Our target is a family 3 extracellular solute-binding protein from Shewanella: MQAVKIGLVLILFSWPTFAVQTQTICQAPLHVAYNDWPPYSWSDEVGEPLGLDVDLLKAFARRVGCVLEFDKMPARRSHQLMHLGKVDIMMGASKTAEREEYAHFSVPYRLEQVGLFSIDNGGVVSLGSWQQVLDSSLKLLVPQAGWYGEAYESSKRSLAMHNQLVESPDLLKSVQMLSRGRAELAIGDALSLPFIASQHEKVHLFRHPLRLTESDIHLMFSRATFDEARVRAFNDAIRGAAEDGEIASLLLKWEQISLSRIEGVSQKSRGSDEPIWILAD

And here is the minibinder we start from, 64 residues long: MTFEEFWRAGKRLEDEGDTEALAELADEFFMFFMRYAVLRNRRRRAKAAGVDGDDNDLDSWLRA

In silico complex, binder last:
């Protein structure tokens, strides 16, 4: 039995072949649960998923080589099915210790921001502090039961004493009251509030520079169906999409949809090619 | 950590080609990394368009 000098061939085969064969992370479609939360996620008239979070997850899954199947359902059901390994992914999630018991979390892939807004009619004076809001004597719409940061909580009593607070039950009512002149300012989610204003009341909002709360938003992955290698593959995809500007482009797209003109109206940009919430000082 | 401190660390790691360390830094301070990537891409476009600046100066990235 003679040793044939094939060892040189085996060395060459192992080196280049291993570097090229990578995509075994996803063998079957991944089930994505979502609920209506425009403009982050919802369904069009034919039931196709759309929104910022849908676009982002599709971009990440493409980079990993995974196929997605989207299923709309209430959030409580989504969490129950994720416990059981029947939902693989949820989008738009806050990271909590309770959720970490049944889910892995991605690196954050965007912020959730709360903003201060007024109707943009060309004469808006920028407000950069709660003292400026107090001094303005303007009425402020605040959705019931929200947390809007420590600085707001510290100012809340003074705003109430000046008759500057107006409570609303939700963002749609806030927009309706704003558009009808019942108040001049509104607090809301930085994408949802202007999107609702554009879609339902056909008004364009100005975002004031006043900083309110922001928090990191993650993907959730079922611990029953995701191992750490698959989580790392998605984290690598998120980092790659951040690095080459794909995340920023998608954020800008949806920021422009939310803050800009209604279909068939002016196409002017806000004068920046980058999303406002990434570039805050 | 400030964004300027993040930028200095990220720039050094990128210049050294230490992609693993840069990925770890990015994952720890991901929103700073997002801003870093936007500014870097803006600076790269400005440089390709002939705008002079010092790539080791954060103000050159911010002005781009």
């Amino acid at each position: 039995m003679q040793a044939v000098k094939i060892g040189l061939v085996l060395i060459l085969f192992s080196w280049p072949t291993f570097a090229v064969q990578t995509q075994t992370i996803c063998q079957a479609p991944l089930h994505v649960a979502y609920n209506d939360w425009p403009p982050y996620s919802w369904s069009d008239e034919v039931g196709e998923p759309l929104g910022l979070d849908v676009d982002l997850l599709k971009a990440f899954a493409r980079r990993v080589g995974c196929v997605l199947e989207f299923d709309k359902m209430p959030a409580r059901r989504s969490h129950q099915l994720m416990h059981l390994g029947k939902v693989d992914i949820m989008m738009g999630a806050s990271k909590t210790a309770e959720r970490e018991e049944y889910a892995h979390f991605s690196v954050p892939y965007r912020l959730e921001q709360v903003g201060l807004f007024s109707i943009d009619n060309g004469g808006v004076v920028s407000l950069g502090s709660w003292q400026q809001v107090l001094d303005s004597s303007l009425k402020l719409l605040v959705p019931q039961a929200g947390w809007y940061g420590e600085a707001y909580e510290s100012s809340k009593r003074s705003l109430a004493m000046h008759n500057q607070l107006v409570e609303s039950p939700d963002l749609l009512k806030s927009v309706q009251m704003l558009s009808r002149g019942r108040a001049e300012l509104a607090i809301g989610d930085a994408l949802s509030l202007p999107f609702i204003a554009s879609q339902h009341e056909k008004v364009h909002l100005f975002r004031h520079p006043l900083r309110l709360t922001e928090s990191d938003i993650h993907l959730m992955f079922s611990r029953a169906t995701f191992d750490e290698a698959r989580v790392r593959a998605f984290n690598d995809a998120i980092r790659g999409a951040a690095e080459d500007g794909e995340i920023a482009s998608l954020l800008l797209k949806w920021e422009q949809i939310s803050l800009s003109r209604i279909e068939g109206v002016s196409q002017k940009s806000r004068g920046s090619d980058e999303p406002i919430w990434i570039l805050a000082d | 950590m400030t964004f300027e401190e993040f930028w200095r660390a990220g720039k050094r790691l990128e210049d050294e080609g230490d992609t693993e360390a840069l990925a770890e830094l990015a994952d720890e301070f991901f929103m700073f990394f997002m801003r870093y990537a936007v500014l870097r891409n803006r600076r790269r476009r400005a440089k390709a368009a002939g705008v002079d600046g010092d790539d080791n100066d954060l103000d050159s990235w911010l002005r781009a």

The site is mostly helical. One stretch of the target presents Arg239, Ala242, Glu243 and Ile247. Nearby lie the loop and strand from Val107 to Leu111, and a segment bearing Glu274, Trp277, Ile278 and Leu279. The binder meets this surface mainly with its third helix, helped by its second. All the structures and effects we will see are computed, with each design judged at its predicted interface, and nothing is measured. We compare each design with the best so far, which I'll call the reference.

We begin with R35K, in the binder's third helix, where Arg35 only grazes the target's Ile278, Leu279 and Asp281. The design is more likely to bind, by the model, and becomes the reference. Lys35 keeps the positive charge and brushes the same residues just as lightly, so the contacts don't explain the gain.

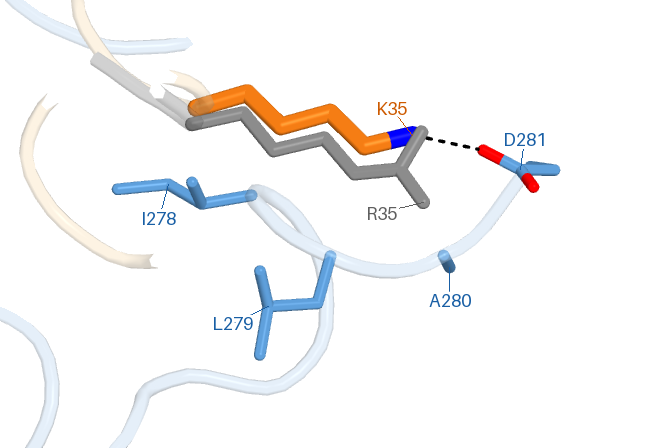
R35K beside the target's Ile278, Leu279 and Asp281, with the old side chain in gray, the new one in orange and target residues in blue. Only one of the repeated predictions is pictured each time, with dashes for its possible hydrogen bonds; the text counts only contacts that most of the models share.

Two residues back along that helix, we make F33L. The ring of Phe33 rests on the target's Arg239 and Ala242. This design is expected to be a much weaker binder, and the model cannot place it on the target with confidence. Leucine is hydrophobic too, but it probably cannot replace a broad, flat ring lying against an arginine side chain.

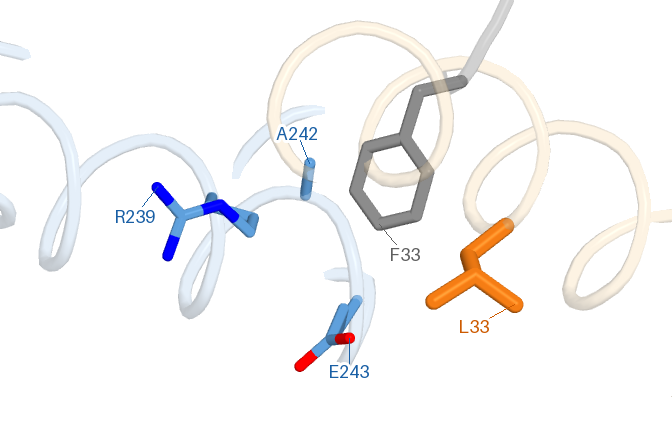
F33L, overlaid on the reference pose, with the target's Arg239, Ala242 and Glu243.

Now to the second helix, for A26G. The binder's Ala26 makes only glancing contact with the target's Arg239. By the model, binding becomes far less likely, and no reliable pose emerges. So light a contact hardly accounts for that. Glycine makes a backbone more flexible, and I suspect the cost lies in loosening the helix.

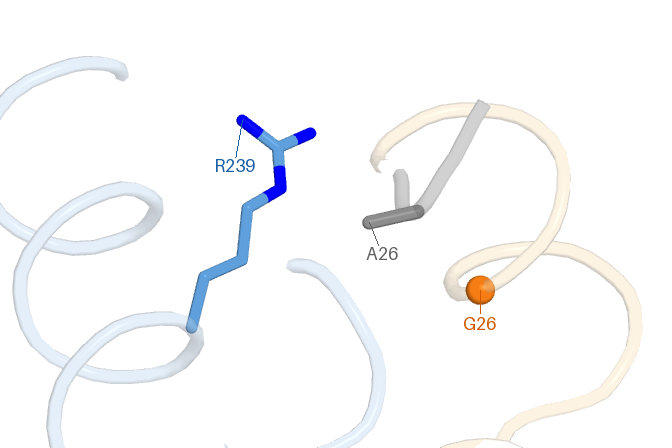
A26G near the target's Arg239.

A turn earlier, the binder's Ala23 sits against that same arginine, and the change is A23V. We get what is expected to be a weaker binder. Val23 still touches Arg239, so the contacts offer little explanation. Valine branches close to the backbone and suits a helix less well than alanine, which may be the trouble.

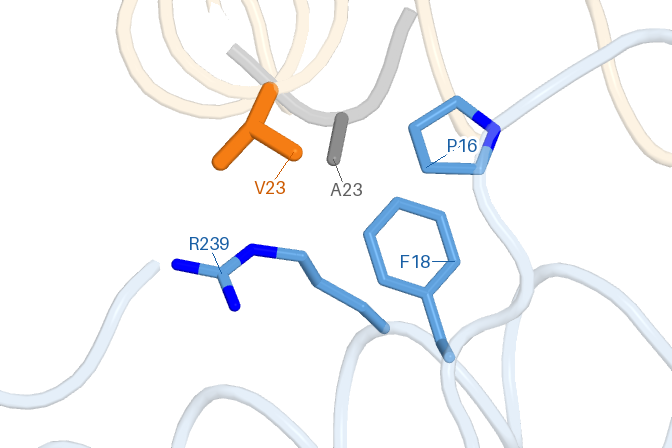
A23V with the target's Arg239, Pro16 and Phe18.

The next design combines F30Y, L39M and R42S in the third helix. Phe30 nestles among the target's Val107, Pro108, Ile238, Arg239 and Ala242. Leu39 leans on the target's Leu279, and Arg42 forms a salt bridge with its Glu274. Together the changes leave the design far less likely to bind, by the model, with no dependable pose. A hydroxyl in a largely nonpolar hollow could be costly, as could losing the bridge, but we cannot divide the blame.

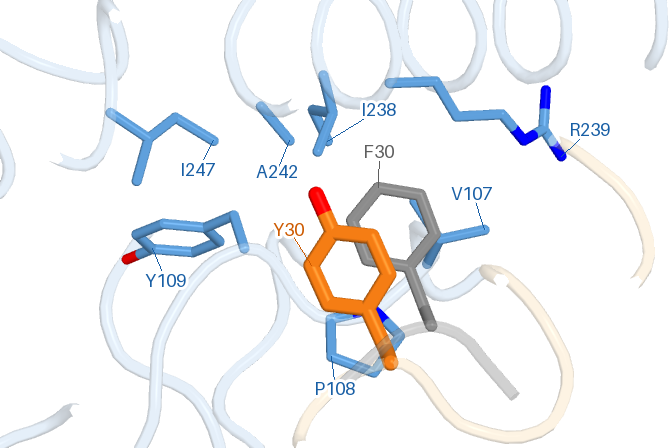
F30Y among the target's Val107, Pro108, Ile238, Arg239 and Ala242.

R42Q lets us look at one of those positions alone. Arg42, remember, lies against the target's Glu274 and pairs with its charge. The expectation here is a much weaker binder. Gln42 scarcely reaches the glutamate, and farther along the helix the binder's Phe30 trades Val107 and Arg239 for Tyr109, while its Met31 loses Pro108. Glutamine is shorter and neutral, and the spread of the disturbance suggests that the salt bridge helps hold the whole helix in position.

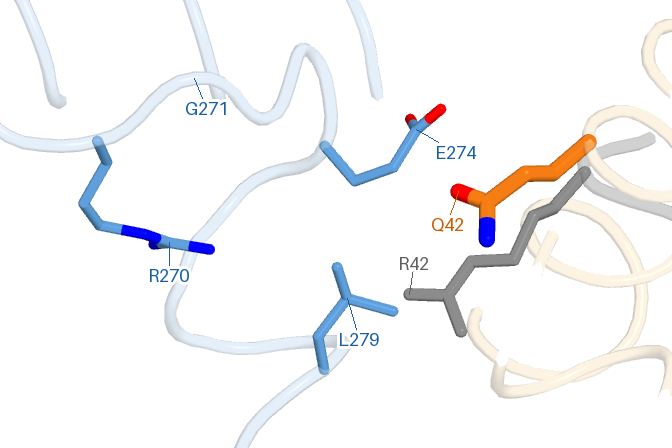
R42Q with the target's Glu274, Arg270, Gly271 and Leu279.

Consider A23Y, F30P and R42N together. These replace the alanine against the target's Arg239, the ring in the hollow by Val107 and Pro108, and the arginine paired with Glu274. The model rates this design far less likely to bind and finds no convincing placement. Any of the changes could contribute: tyrosine is much bulkier than alanine, proline lacks the backbone hydrogen that helices use, and asparagine cannot form a salt bridge.

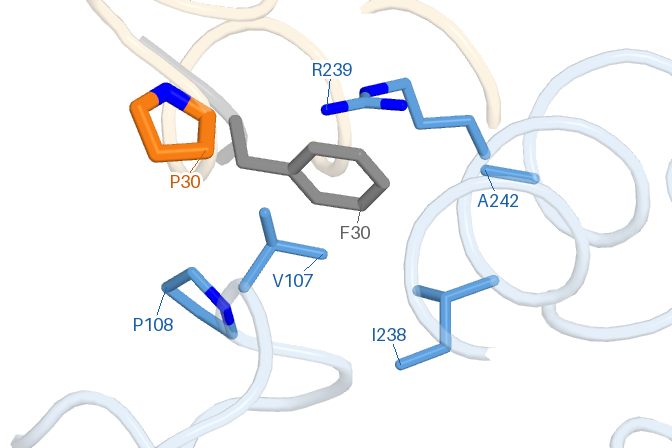
F30P with the target's Val107, Pro108, Ile238, Arg239 and Ala242.

Then come A26K, R40K and N41L. In the reference, Ala26 just brushes the target's Arg239, while Arg40 and Asn41 both hydrogen-bond to the backbone of its Glu243. The design is about as likely to bind as before, by the model, so we keep the reference.

The interface, though, is rearranged. The pose shifts, Lys26 forms a salt bridge with Glu243, Lys40 has no lasting partner, and Leu41 settles on the target's Ala248, Ser249 and Leu252. The binder's Met34 gains Tyr109 and its Val38 gains Ala248, but its Ala23 and Phe33 leave Arg239, and its Asp27 leaves Val107. The gains and losses seem roughly to cancel.

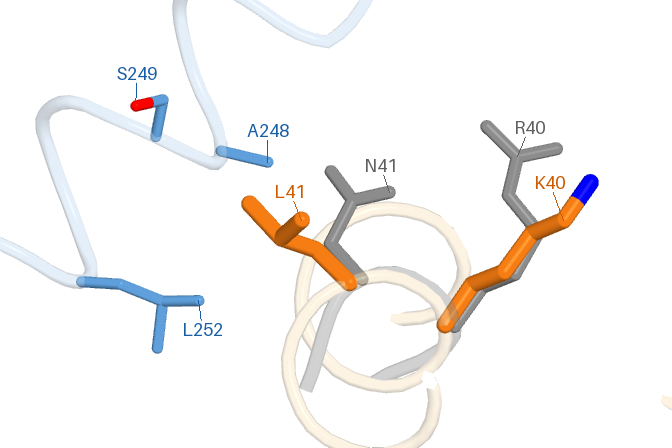
N41L and R40K, with the earlier binder overlaid on the new pose, and the target's Ala248, Ser249 and Leu252.

Back in the second helix, we try D27L. The binder's Asp27 touches the target's Val107 and makes a salt bridge with its Arg239. A much weaker binder is expected, and the pose becomes uncertain. Leucine might suit the valine, but it offers the arginine no charge, which is probably the greater consideration.

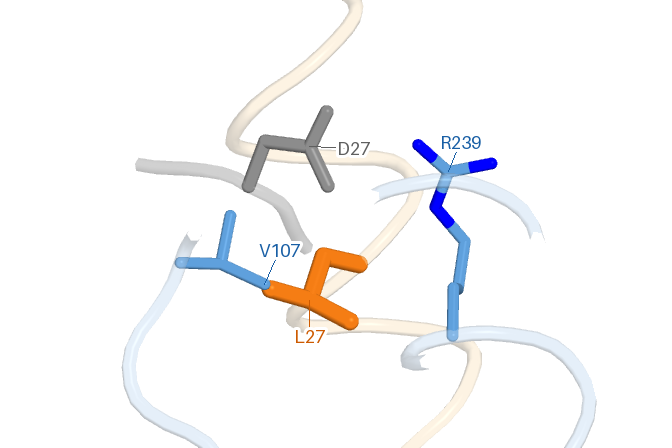
D27L, overlaid on the reference pose, with the target's Val107 and Arg239.

D27K puts a positive charge in place of that same aspartate, next to Val107 and Arg239. Binding is far less likely, by the model, and again there is no trustworthy pose. Lysine gives up the bridge and may also repel the arginine. Since a neutral replacement fares badly too, the simplest reading is that this position needs its negative charge.

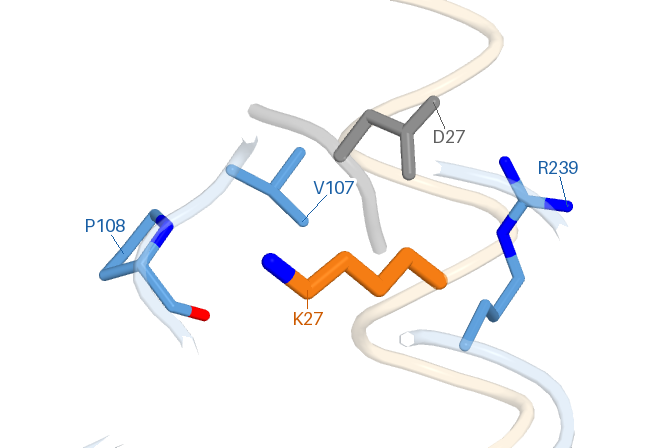
D27K, overlaid on the reference pose, with the target's Val107, Pro108 and Arg239.

With F30L we change only the binder's ring in the hollow lined by Val107, Pro108, Ile238, Arg239 and Ala242. This one is expected to be a far weaker binder, and the model does not settle on a pose. Hydrophobicity alone is apparently not enough. Leucine's short, forked shape may fit the space poorly.

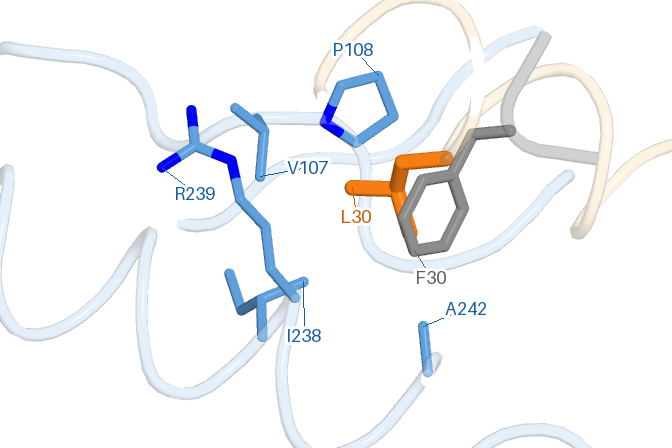
F30L among the target's Val107, Pro108, Ile238, Arg239 and Ala242.

F33M returns us to the binder's other contacting ring, the one lying on Arg239 and Ala242. By the model, the design is much less likely to bind, and its placement is unclear. Methionine is longer and more flexible than leucine, yet neither stands in for Phe33. That points toward a need for an aromatic face here.

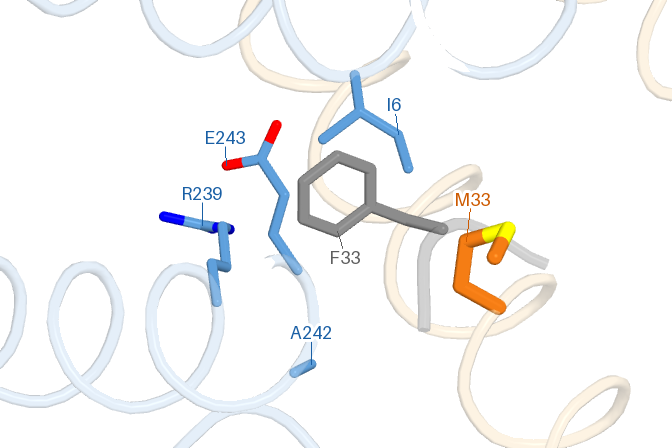
F33M with the target's Arg239, Ala242 and Glu243.

Now the same substitution at position 30, F30M, where the phenylalanine spans the target's surface from Val107 and Pro108 to Ile238, Arg239 and Ala242. The result is expected to be a stronger binder, and it becomes the reference. Met30 itself makes a narrower contact, on Val107 and Pro108, but its neighbors gain: the binder's Ala26 now presses on Arg239, its Met34 on Tyr109 and its Ala37 on Glu243. Perhaps an unbranched, flexible chain reaches into the hollow in a way leucine cannot, while letting the helices seat more closely than a ring does.

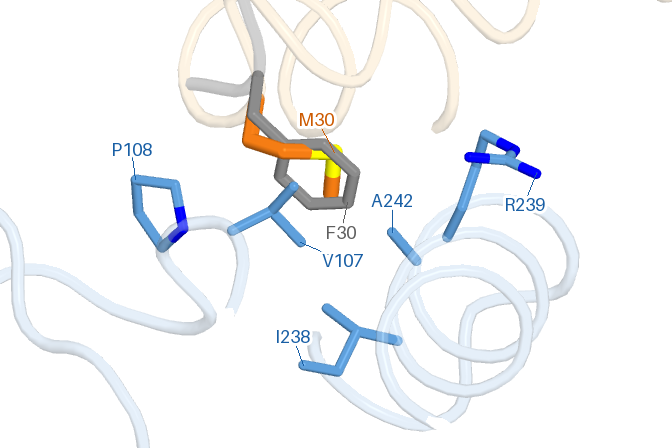
F30M with the target's Val107, Pro108, Ile238, Arg239 and Ala242.

From there we make A37K, replacing the third-helix alanine that now rests on the target's Glu243. The design is far less likely to bind, by the model, and has no well-defined pose. You might expect a lysine to pair with the glutamate. But if even an alanine is in contact, there is probably too little room for a long side chain.

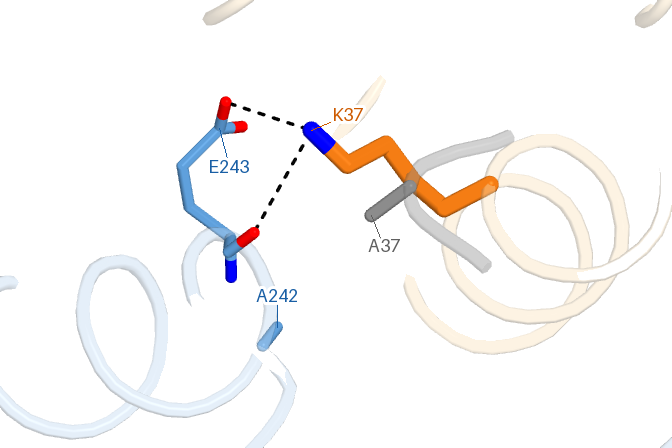
A37K beside the target's Ala242 and Glu243.

We turn to three neighbors in that helix, with M31I, F32L and F33Y. Met31 lies along the target's Pro108, Tyr109, Arg110 and Leu111, Phe32 has no consistent contact, and Phe33 covers Arg239, Ala242 and Glu243. The model makes this design more likely to bind, and we carry all three changes forward.

Ile31 keeps Pro108, Arg110 and Leu111 and exchanges Tyr109 for the target's Trp277, which the binder's Met34 also reaches. Leu32 remains uninvolved, and Tyr33 preserves the ring and its partners. There are costs: the binder's Leu39 leaves Leu279, its Arg40 loses a salt bridge to Glu243, and its Asp27 comes near the like-charged Asp236. New packing on the tryptophan may outweigh these, though no single change can take the credit.

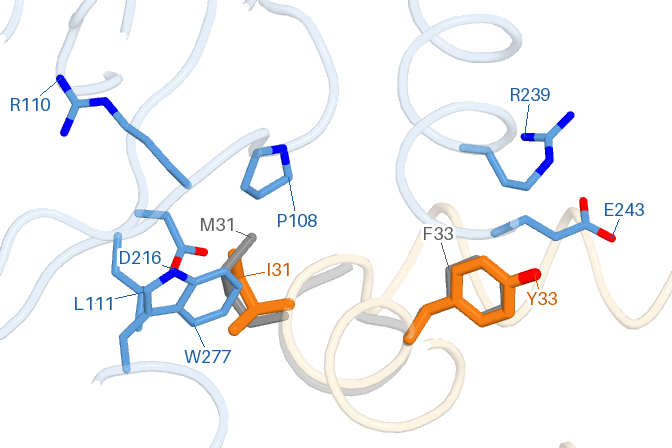
M31I and F33Y with the target's Pro108, Arg110, Leu111, Trp277, Arg239 and Glu243.

That is our best design overall. It carries R35K, F30M, M31I, F32L and F33Y, its interface is confidently predicted, and it is expected to be a much stronger binder than the one we started with.

Its sequence is: MTFEEFWRAGKRLEDEGDTEALAELADEFMILYMKYAVLRNRRRRAKAAGVDGDDNDLDSWLRA

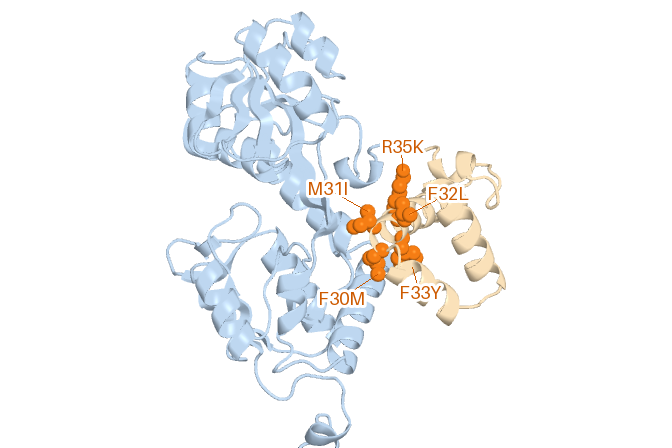
The final complex, with the target in pale blue, the binder in pale orange and the side chains that differ from the start as orange spheres.

So what does this target want from a binder? The predictions favor a hydrophobic helix face flanked by matched charges: aspartate at binder position 27 for the target's Arg239, and arginine at 42 for its Glu274. Between them, they prefer methionine at 30 against Val107 and Pro108, and an aromatic ring at 33 over Arg239 and Ala242. In the best model, nonpolar side chains at 31, 34 and 38 extend that face toward the target's Leu111, Ile247, Trp277 and Ile278, and lysine is preferred to arginine at 35. Alanine suits the close approaches at 23 and 37. The predictions advise against valine at 23, glycine at 26, lysine at 37, leucine at 30, giving up the ring at 33, and removing either flanking charge.